# Recognition of a Corynebacterium arsenate reductase by a helical minibinder

The target, arsenate reductase from Corynebacterium: MTSVLFLCNTNRGKSQMAAALAKKHAPDWEIHSAGVQTTEQHREQGVNAEAQASLAKIGADMSGTPTLIDESLASSVDHVIVVGDAHYAGNCERWEIEDPSLRGMEGEERMDALRDDIDARVRAFLDAHA

The starting design, a 92-residue minibinder: NLEERVIREIREKFREVREMQEYLKQNISRLPLGVIAGILEHIRKILQRVMEALDDNDPDSEEFRELRQEFREQVRAYIEIKAEYKKEKARR

Co-folded model of the target and the binder:
Amino acid sequence: MTSVLFLCNTNRGKSQMAAALAKKHAPDWEIHSAGVQTTEQHREQGVNAEAQASLAKIGADMSGTPTLIDESLASSVDHVIVVGDAHYAGNCERWEIEDPSLRGMEGEERMDALRDDIDARVRAFLDAHA
Amino acid sequence: NLEERVIREIREKFREVREMQEYLKQNISRLPLGVIAGILEHIRKILQRVMEALDDNDPDSEEFRELRQEFREQVRAYIEIKAEYKKEKARR
């Protein structure tokens, strides 16, 4: 069973999106996500509601709770993937993702485009390790 | 608090971006193309980080609505300057 930890800064957005999409496409894999700088306030705020709504449109359930990285878990999984530009010193793969807003996209259209970019990355990753 | 720190950091980044974009607008016809491209890439990286920070904060907060409006203005300027860069590149 392959294990993956997706990371971003707060675990409210991009790493939760990647995890939900990976769970949808590879339900037999062990999928985790976390943030390198997640605080109690981020946990209380919960996941990004716009991202959650965007994933729901394509059947992906983003109902996780923002969680600070556990170094023991990070060292034990098969793959650590940083989604975006979060600072993480350990061994990892990095996905540089340009935000669609830099192309002038806004609102729901922006979030759907971001979701589709992450989905393509997740599918490619899963295919490479199938 | 955390929110105040985030707001302050975003405003500082907006000041930095505004200065670079004003500089480019005034000098685009005389600067080396590589210098223009380098400054545009720096602006892009800053705006990317600002958008991530905005995503991590409450969209219903009045303060963050104002910051998101400023972000849209900075991005519009960025896109406009990129278009001017392409025109200048073609002219040379």
């Amino acid at each position: 069973m392959t294990s993956v930890l997706f990371l971003c800064n707060t675990n409210r957005g991009k790493s939760q999106m990647a995890a939900a999409l990976a769970k949808k496409h590879a339900p037999d894999w062990e999928i985790h996500s976390a943030g390198v700088q997640t605080t109690e306030q981020h946990r209380e705020q919960g996941v990004n509601a716009e991202a959650q709504a965007s994933l729901a449109k394509i059947g992906a359930d983003m109902s996780g709770t923002p969680t600070l990285i556990d170094e023991s878990l990070a060292s034990s999984v098969d793959h650590v993937i940083v989604v975006g530009d979060a600072h993480y010193a350990g061994n990892c793969e990095r996905w540089e993702i340009e935000d669609p807003s830099l192309r002038g996209m806004e609102g729901e259209e922006r979030m759907d485009a971001l979701r589709d970019d992450i989905d393509a990355r997740v599918r490619a990753f899963l295919d490479a390790h199938a | 608090n955390l929110e105040e720190r985030v707001i302050r950091e975003i405003r500082e980044k907006f000041r930095e971006v505004r200065e670079m974009q004003e500089y480019l607008k005034q000098n685009i016809s005389r600067l080396p193309l590589g210098v223009i491209a380098g400054i545009l890439e720096h602006i892009r990286k800053i705006l990317q980080r600002v958008m991530e920070a905005l995503d991590d904060n409450d969209p219903d907060s009045e303060e963050f609505r104002e910051l998101r409006q400023e972000f849209r203005e900075q991005v519009r300027a960025y896109i406009e300057i990129k278009a001017e860069y392409k025109k200048e590149k073609a002219r040379r």

The site combines charged side chains with an exposed leucine. On the binder's second helix, R44 pairs with target E98, E52 with target K14, and D55 with target R110. Binder Q48 hydrogen-bonds to the backbone of target I97 and D99, while binder D56 engages target loop residues T10 and R12. Target L102 meets both binder L47 and, from the third helix, V75.

Every structure and every change in binding described here is predicted, and none is measured. Each variant is built on the running best, initially the starting design.

## D56→E, D58→V and I79→V

This variant is predicted to bind far more weakly than the running best. The longer E56 rests against target N9 and T10 but gives up the hydrogen bonds to T10 and R12, and binder D55 loses its backbone bond to target N48. Aspartate's shorter reach may suit this loop, although the two peripheral changes could contribute.

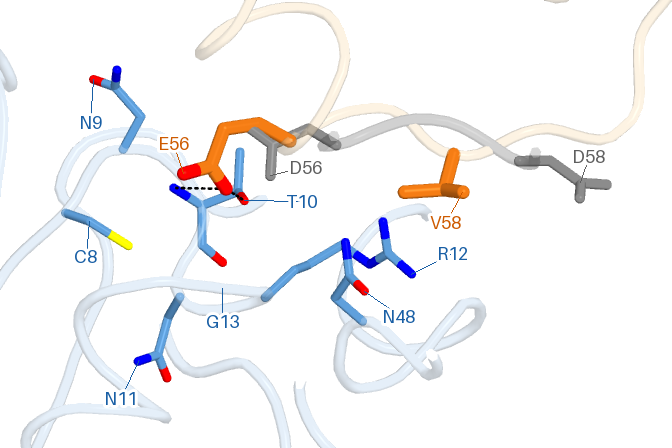
D56→E and D58→V near target N9, T10 and R12, with old side chains gray, new ones orange and target residues blue. The close-ups each come from a single predicted structure, whose polar contacts are dashed; some don't hold up in repeat predictions, and the text doesn't count them.

## R44→K, Q48→P and D56→E

The binder bearing these changes is expected to stick far worse than the running best. K44 keeps the salt bridge to target E98, and E56 still bonds to target T10, though not R12. P48 contacts target L102 but loses glutamine's bonds to the target backbone, and proline may also distort the helix.

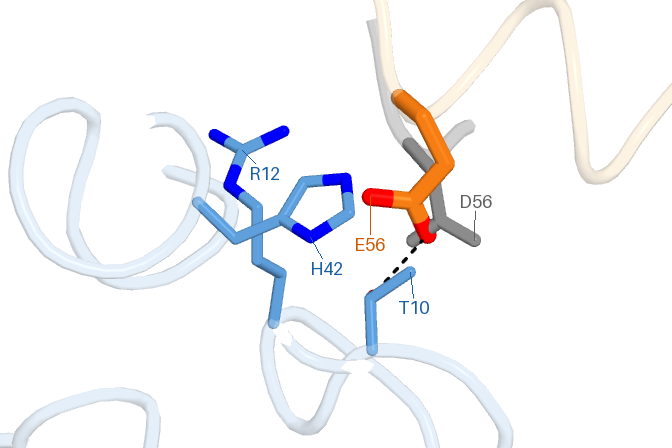
D56→E beside target T10, R12 and H42.

## L2→Y, D55→E and F71→L

With these changes, modelled binding is looser than for the running best. E55 retains the bridge to target R110 and Y2 reaches target Q37, but L71 loses the ring's contact with target S101. Binder M51 also leaves target R110, so lost packing may outweigh the gains.

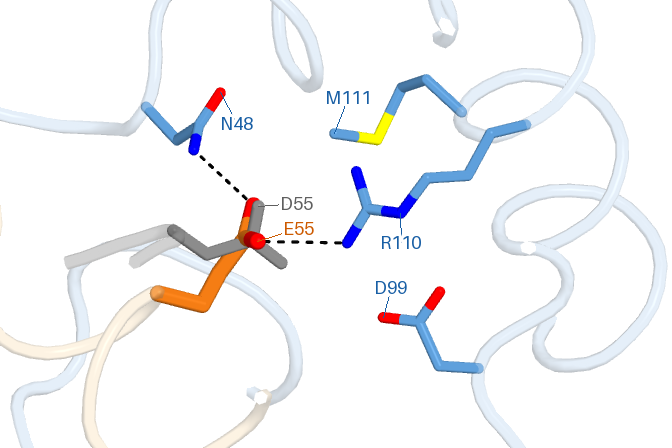
D55→E among target N48, D99 and R110.

## L2→F, E52→Y and D56→G

This variant is computed to bind more weakly than the running best. F2 gains packing around target H42, and Y52 bonds to the backbone of target I97. However, the salt bridge to target K14 disappears, and glycine surrenders the hold on target T10. The aromatic contacts apparently fail to compensate.

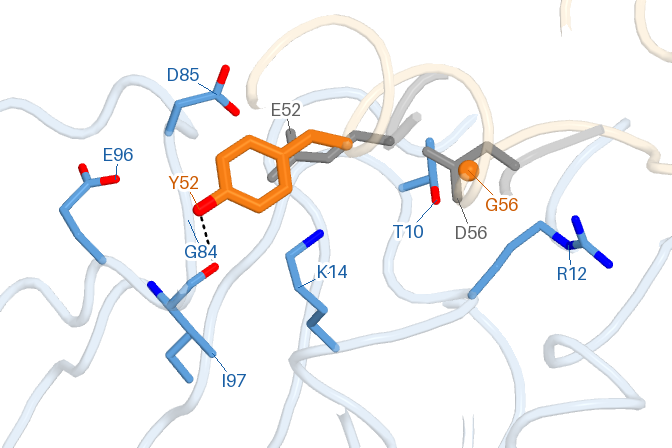
E52→Y and D56→G near target T10, K14, D85 and I97.

## M51→L, D58→E and I79→M

The binder carrying this set is predicted to hold the target much less well than the running best. M79 reaches target R103, but L51 loses target S101. Binder Q48 no longer nestles against target D99, and binder D55 loses its bond to target N48, suggesting a shift in how the second helix sits.

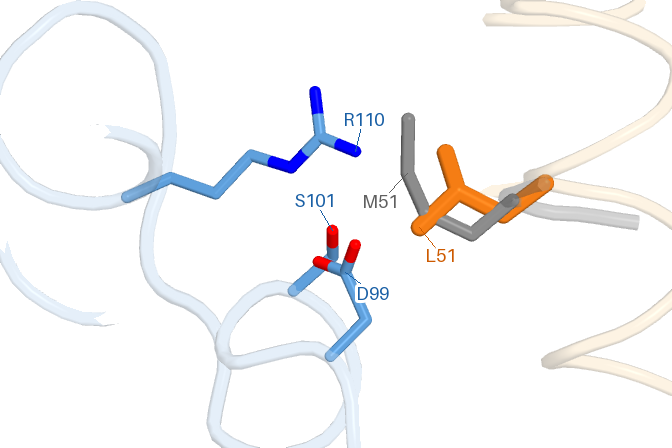
M51→L against target D99, S101 and R110.

## R44→A, D56→W and N57→Q

These changes give far looser predicted binding than the running best. Alanine removes the salt bridge to target E98. W56 lies against target R12, G13 and N48 but lacks aspartate's hydrogen bonds. Polar anchors thus vanish at both ends of the helix's contact strip, a plausible source of the drop.

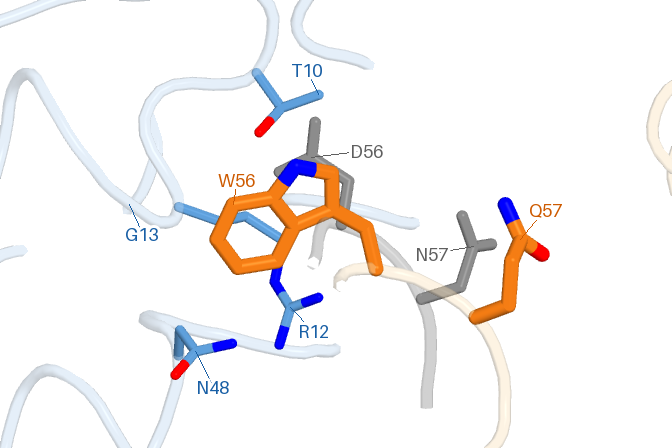
D56→W and N57→Q near target T10, R12, G13 and N48.

## R65→N, F71→Y and R72→W

This variant is predicted to bind more strongly than the running best, and all three changes carry forward. Y71 keeps its ring against target S101 and adds a hydrogen bond to it. W72 spreads across target S101, M105 and E106, where arginine covered only E106. Position 65 makes no lasting contact either way, so the aromatics are the likelier contributors, though neither is tested alone.

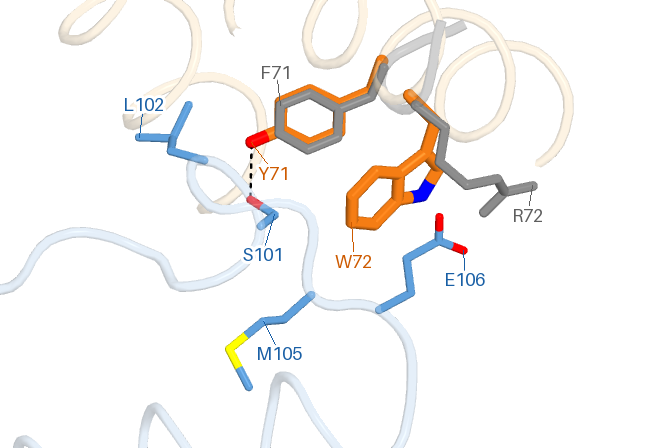
F71→Y and R72→W beside target S101, M105 and E106.

## M51→I, N57→G and I79→V

The binder bearing these changes is expected to stick better than the running best, and it takes over that role. I51 meets target D99 and R110 just as methionine did, while G57 and V79 remain marginal. Elsewhere, binder R44 and Q48 gain target L102, and binder W72 trades target M105 for R110. A subtle reseating may be responsible, since the changed residues' own contacts do not explain the gain.

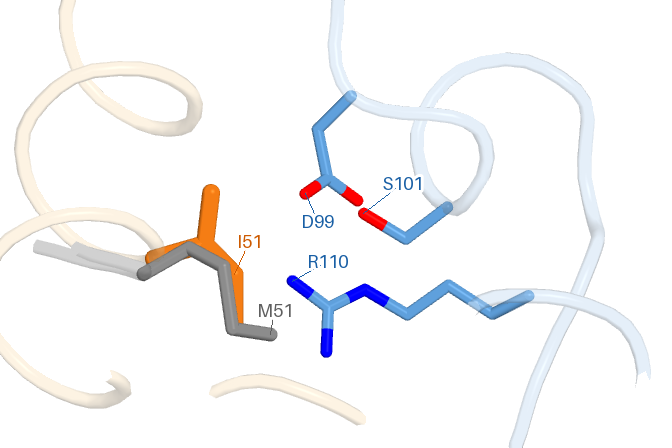
M51→I against target D99, S101 and R110.

## Q48→S, D56→F and V79→A

Here computed binding is far looser than for the running best. Serine seems too short to reach the backbone of target I97 and D99. F56 leaves target T10 for T39 and H42, and A79 loses touch with the target. Binder D55 switches its bridge from target R110 to R12, suggesting a displaced helix.

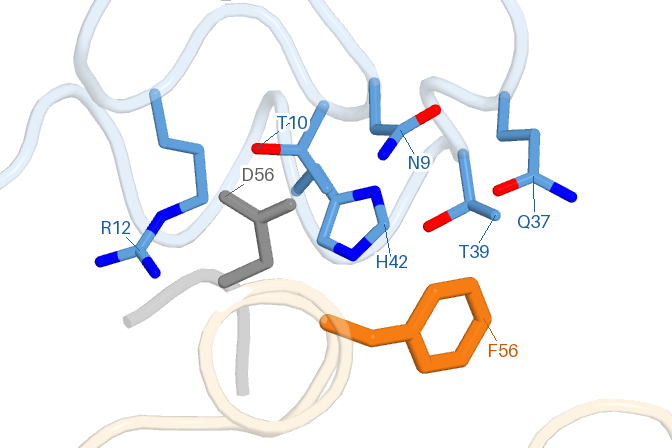
D56→F near target T10, T39 and H42.

## L47→R, D55→N and D56→E

This variant is predicted to bind much more weakly than the running best. Its position on the target cannot be modelled reliably, so the new contacts are unknown. Placing a charge beside target L102 and neutralizing the partner of target R110 are both possible liabilities.

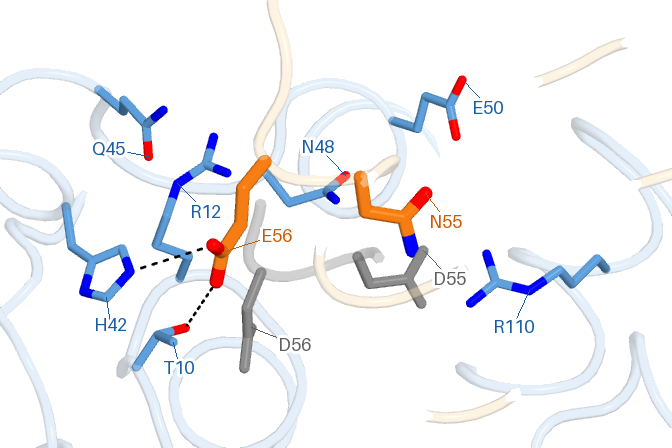
D55→N and D56→E with target T10, R12 and R110.

## L47→R, D55→Y and Y71→F

With this set, the binder is expected to adhere far worse than the running best. Y55 loses the bridge to target R110, and F71 the hydrogen bond to target S101. R47 still touches target L102, but binder Q48, V75 and K82 all lose their contacts with it, as though arginine unsettles the cluster.

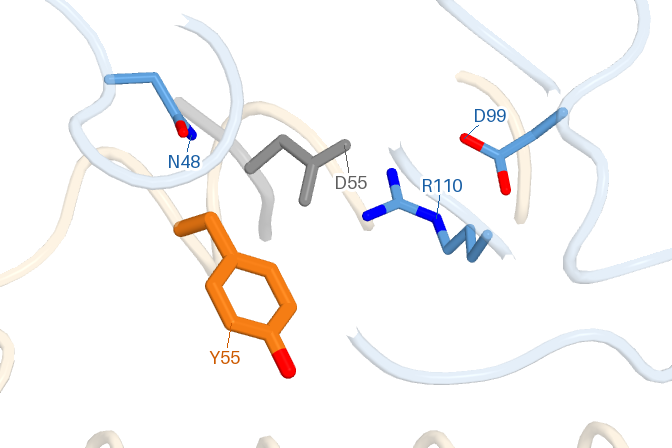
D55→Y among target N48, D99 and R110.

## E52→N, W72→D and V75→A

Predicted binding is about the same as for the running best, which stays in place. N52 exchanges the salt bridge for hydrogen bonds to target K14 and D85, removing a like-charge pairing with D85. That relief may offset the reduced packing of D72 and A75, and the acid now facing target E106.

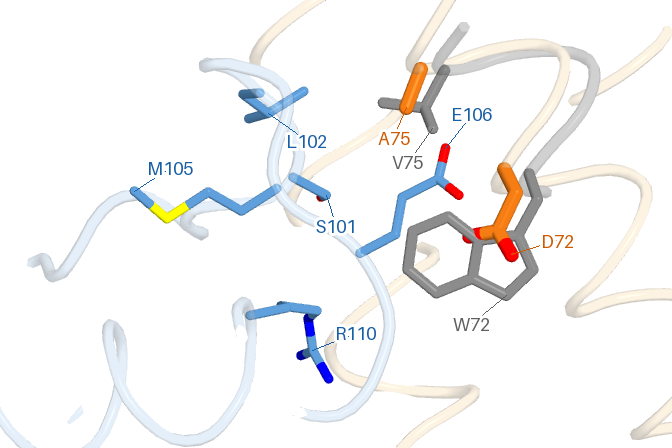
W72→D and V75→A near target S101, L102 and E106.

## L47→I, R49→N and D58→A

This variant is computed to bind far more weakly than the running best, in which binder R49 forms a salt bridge with target D85. N49 loses that bridge. I47 stays on target L102, but binder V75 slips off it. Either the missing charge pair or the altered packing could be responsible.

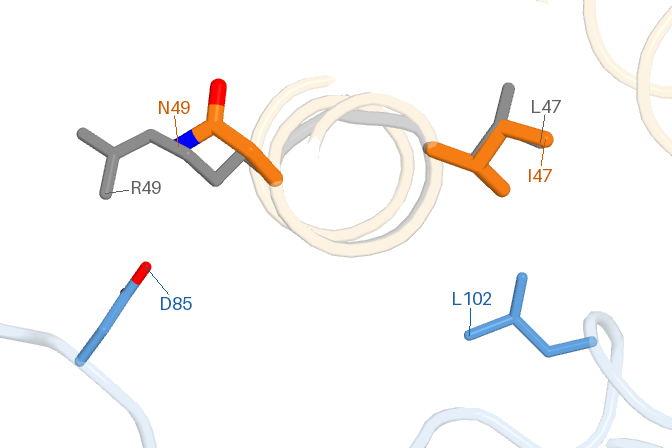
L47→I and R49→N beside target L102 and D85.

## D55→S, D56→L and Y78→F

The binder bearing these changes is predicted to stick less well than the running best. F78 preserves the contact with target L102. S55 gives up target R110 and R12, however, and L56 moves from target T10 to Q37. Removing both aspartates probably loosens this end of the helix.

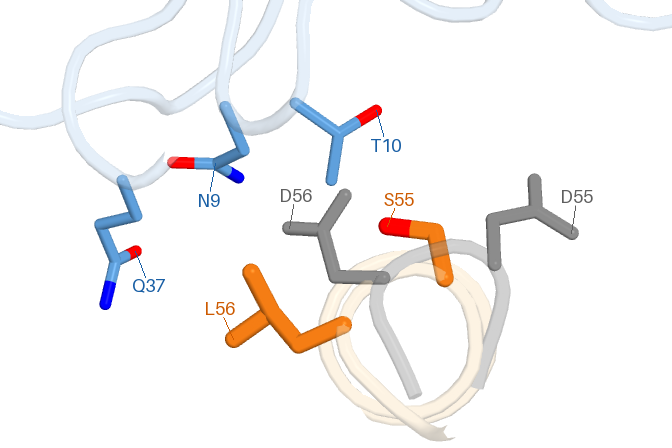
D55→S and D56→L near target N9, T10 and Q37, with the old binder superimposed on the new pose.

## E52→F, D56→S and D58→N

With these changes, modelled binding is looser than for the running best. S56 preserves the hydrogen bond to target T10, and N58 remains peripheral. F52 lies against target K14, D85 and I97 without a salt bridge or hydrogen bond, which may suit this charged patch poorly.

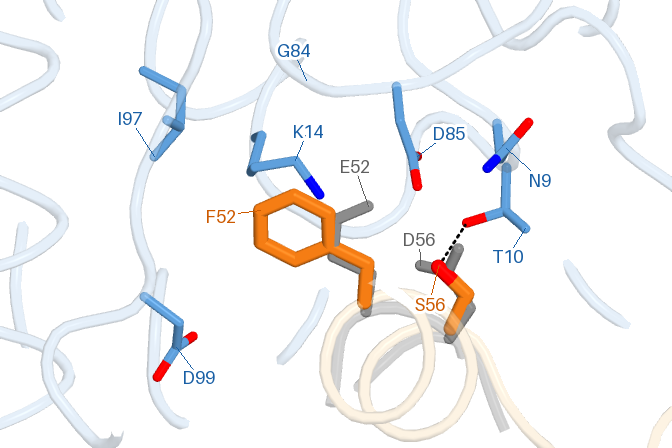
E52→F and D56→S near target T10, K14, D85 and I97.

## R44→K, D56→Y and D58→E

This variant is expected to bind more weakly than the running best. K44 and E58 reproduce the earlier contacts, whereas Y56 merely grazes target T10 and H42. Binder D55 also loses its backbone bond to target R12, consistent with a ring fitting poorly beside the loop.

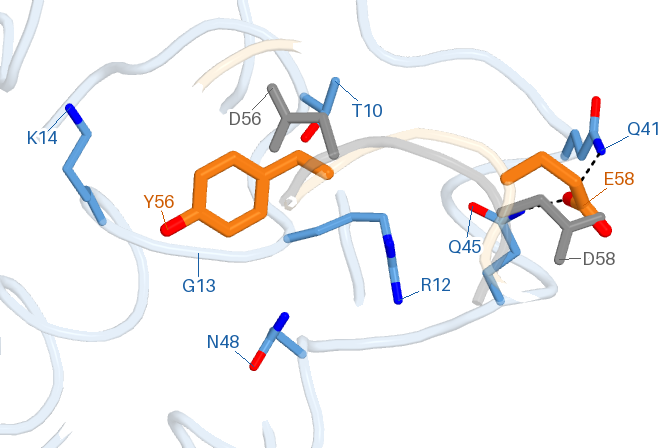
D56→Y and D58→E near target T10, R12, Q41 and Q45.

## R49→L, I51→M and E52→D

The binder carrying this set is predicted to stick far worse than the running best. M51 keeps isoleucine's partners, but L49 loses the bridge to target D85. D52 still pairs with target K14, yet now lies near both target D85 and D99. Less attraction and more repulsion probably act together.

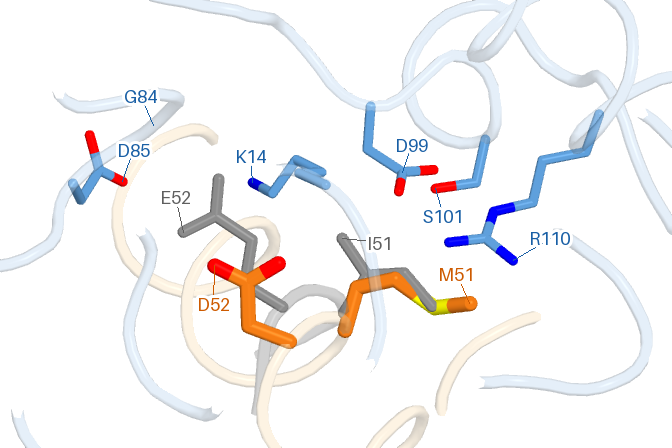
E52→D and I51→M among target K14, D85, D99 and R110.

## The resulting design

The best design overall combines M51→I, N57→G, R65→N, F71→Y, R72→W and I79→V. It is predicted to bind more strongly than the starting design, and its interface is modelled with confidence.

Its sequence: NLEERVIREIREKFREVREMQEYLKQNISRLPLGVIAGILEHIRKILQRVIEALDDGDPDSEEFNELRQEYWEQVRAYVEIKAEYKKEKARR

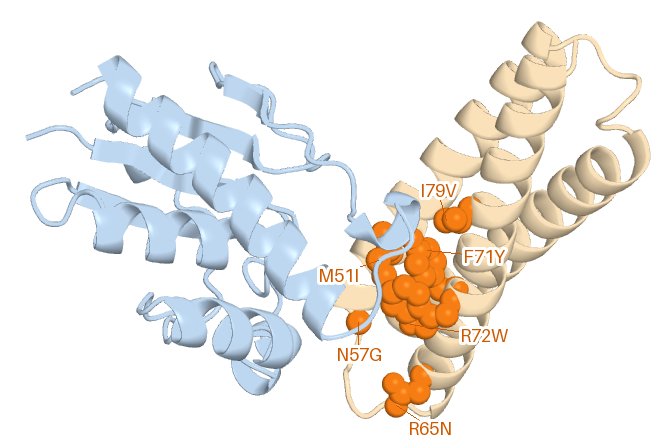
The final complex, with the target pale blue, the binder pale orange and the changed side chains as orange spheres.

## What the target wants

On the binder's second helix, the predictions favor matched charges: a base at 44 for target E98, arginine at 49 for target D85, and aspartate at 55 for target R110. They also favor glutamine at 48 to reach the target backbone and aspartate at 56 for target T10. Position 52 appears to need a polar partner for target K14, either glutamate or possibly asparagine.

The favored packing surrounds target L102 with binder L47, V75 and Y78, and sets binder I51 against target D99 and R110. On the third helix, Y71 and W72 cover target S101, R76 pairs with target E106, and K82 bonds to the backbone of target L102.

The predictions discourage arginine at binder position 47, proline or serine at 48, neutral residues at 49 or 55, and aromatics at 52. Every variant that replaces D56 also has weaker predicted binding. Because changes always come in groups, each of these preferences remains an inference.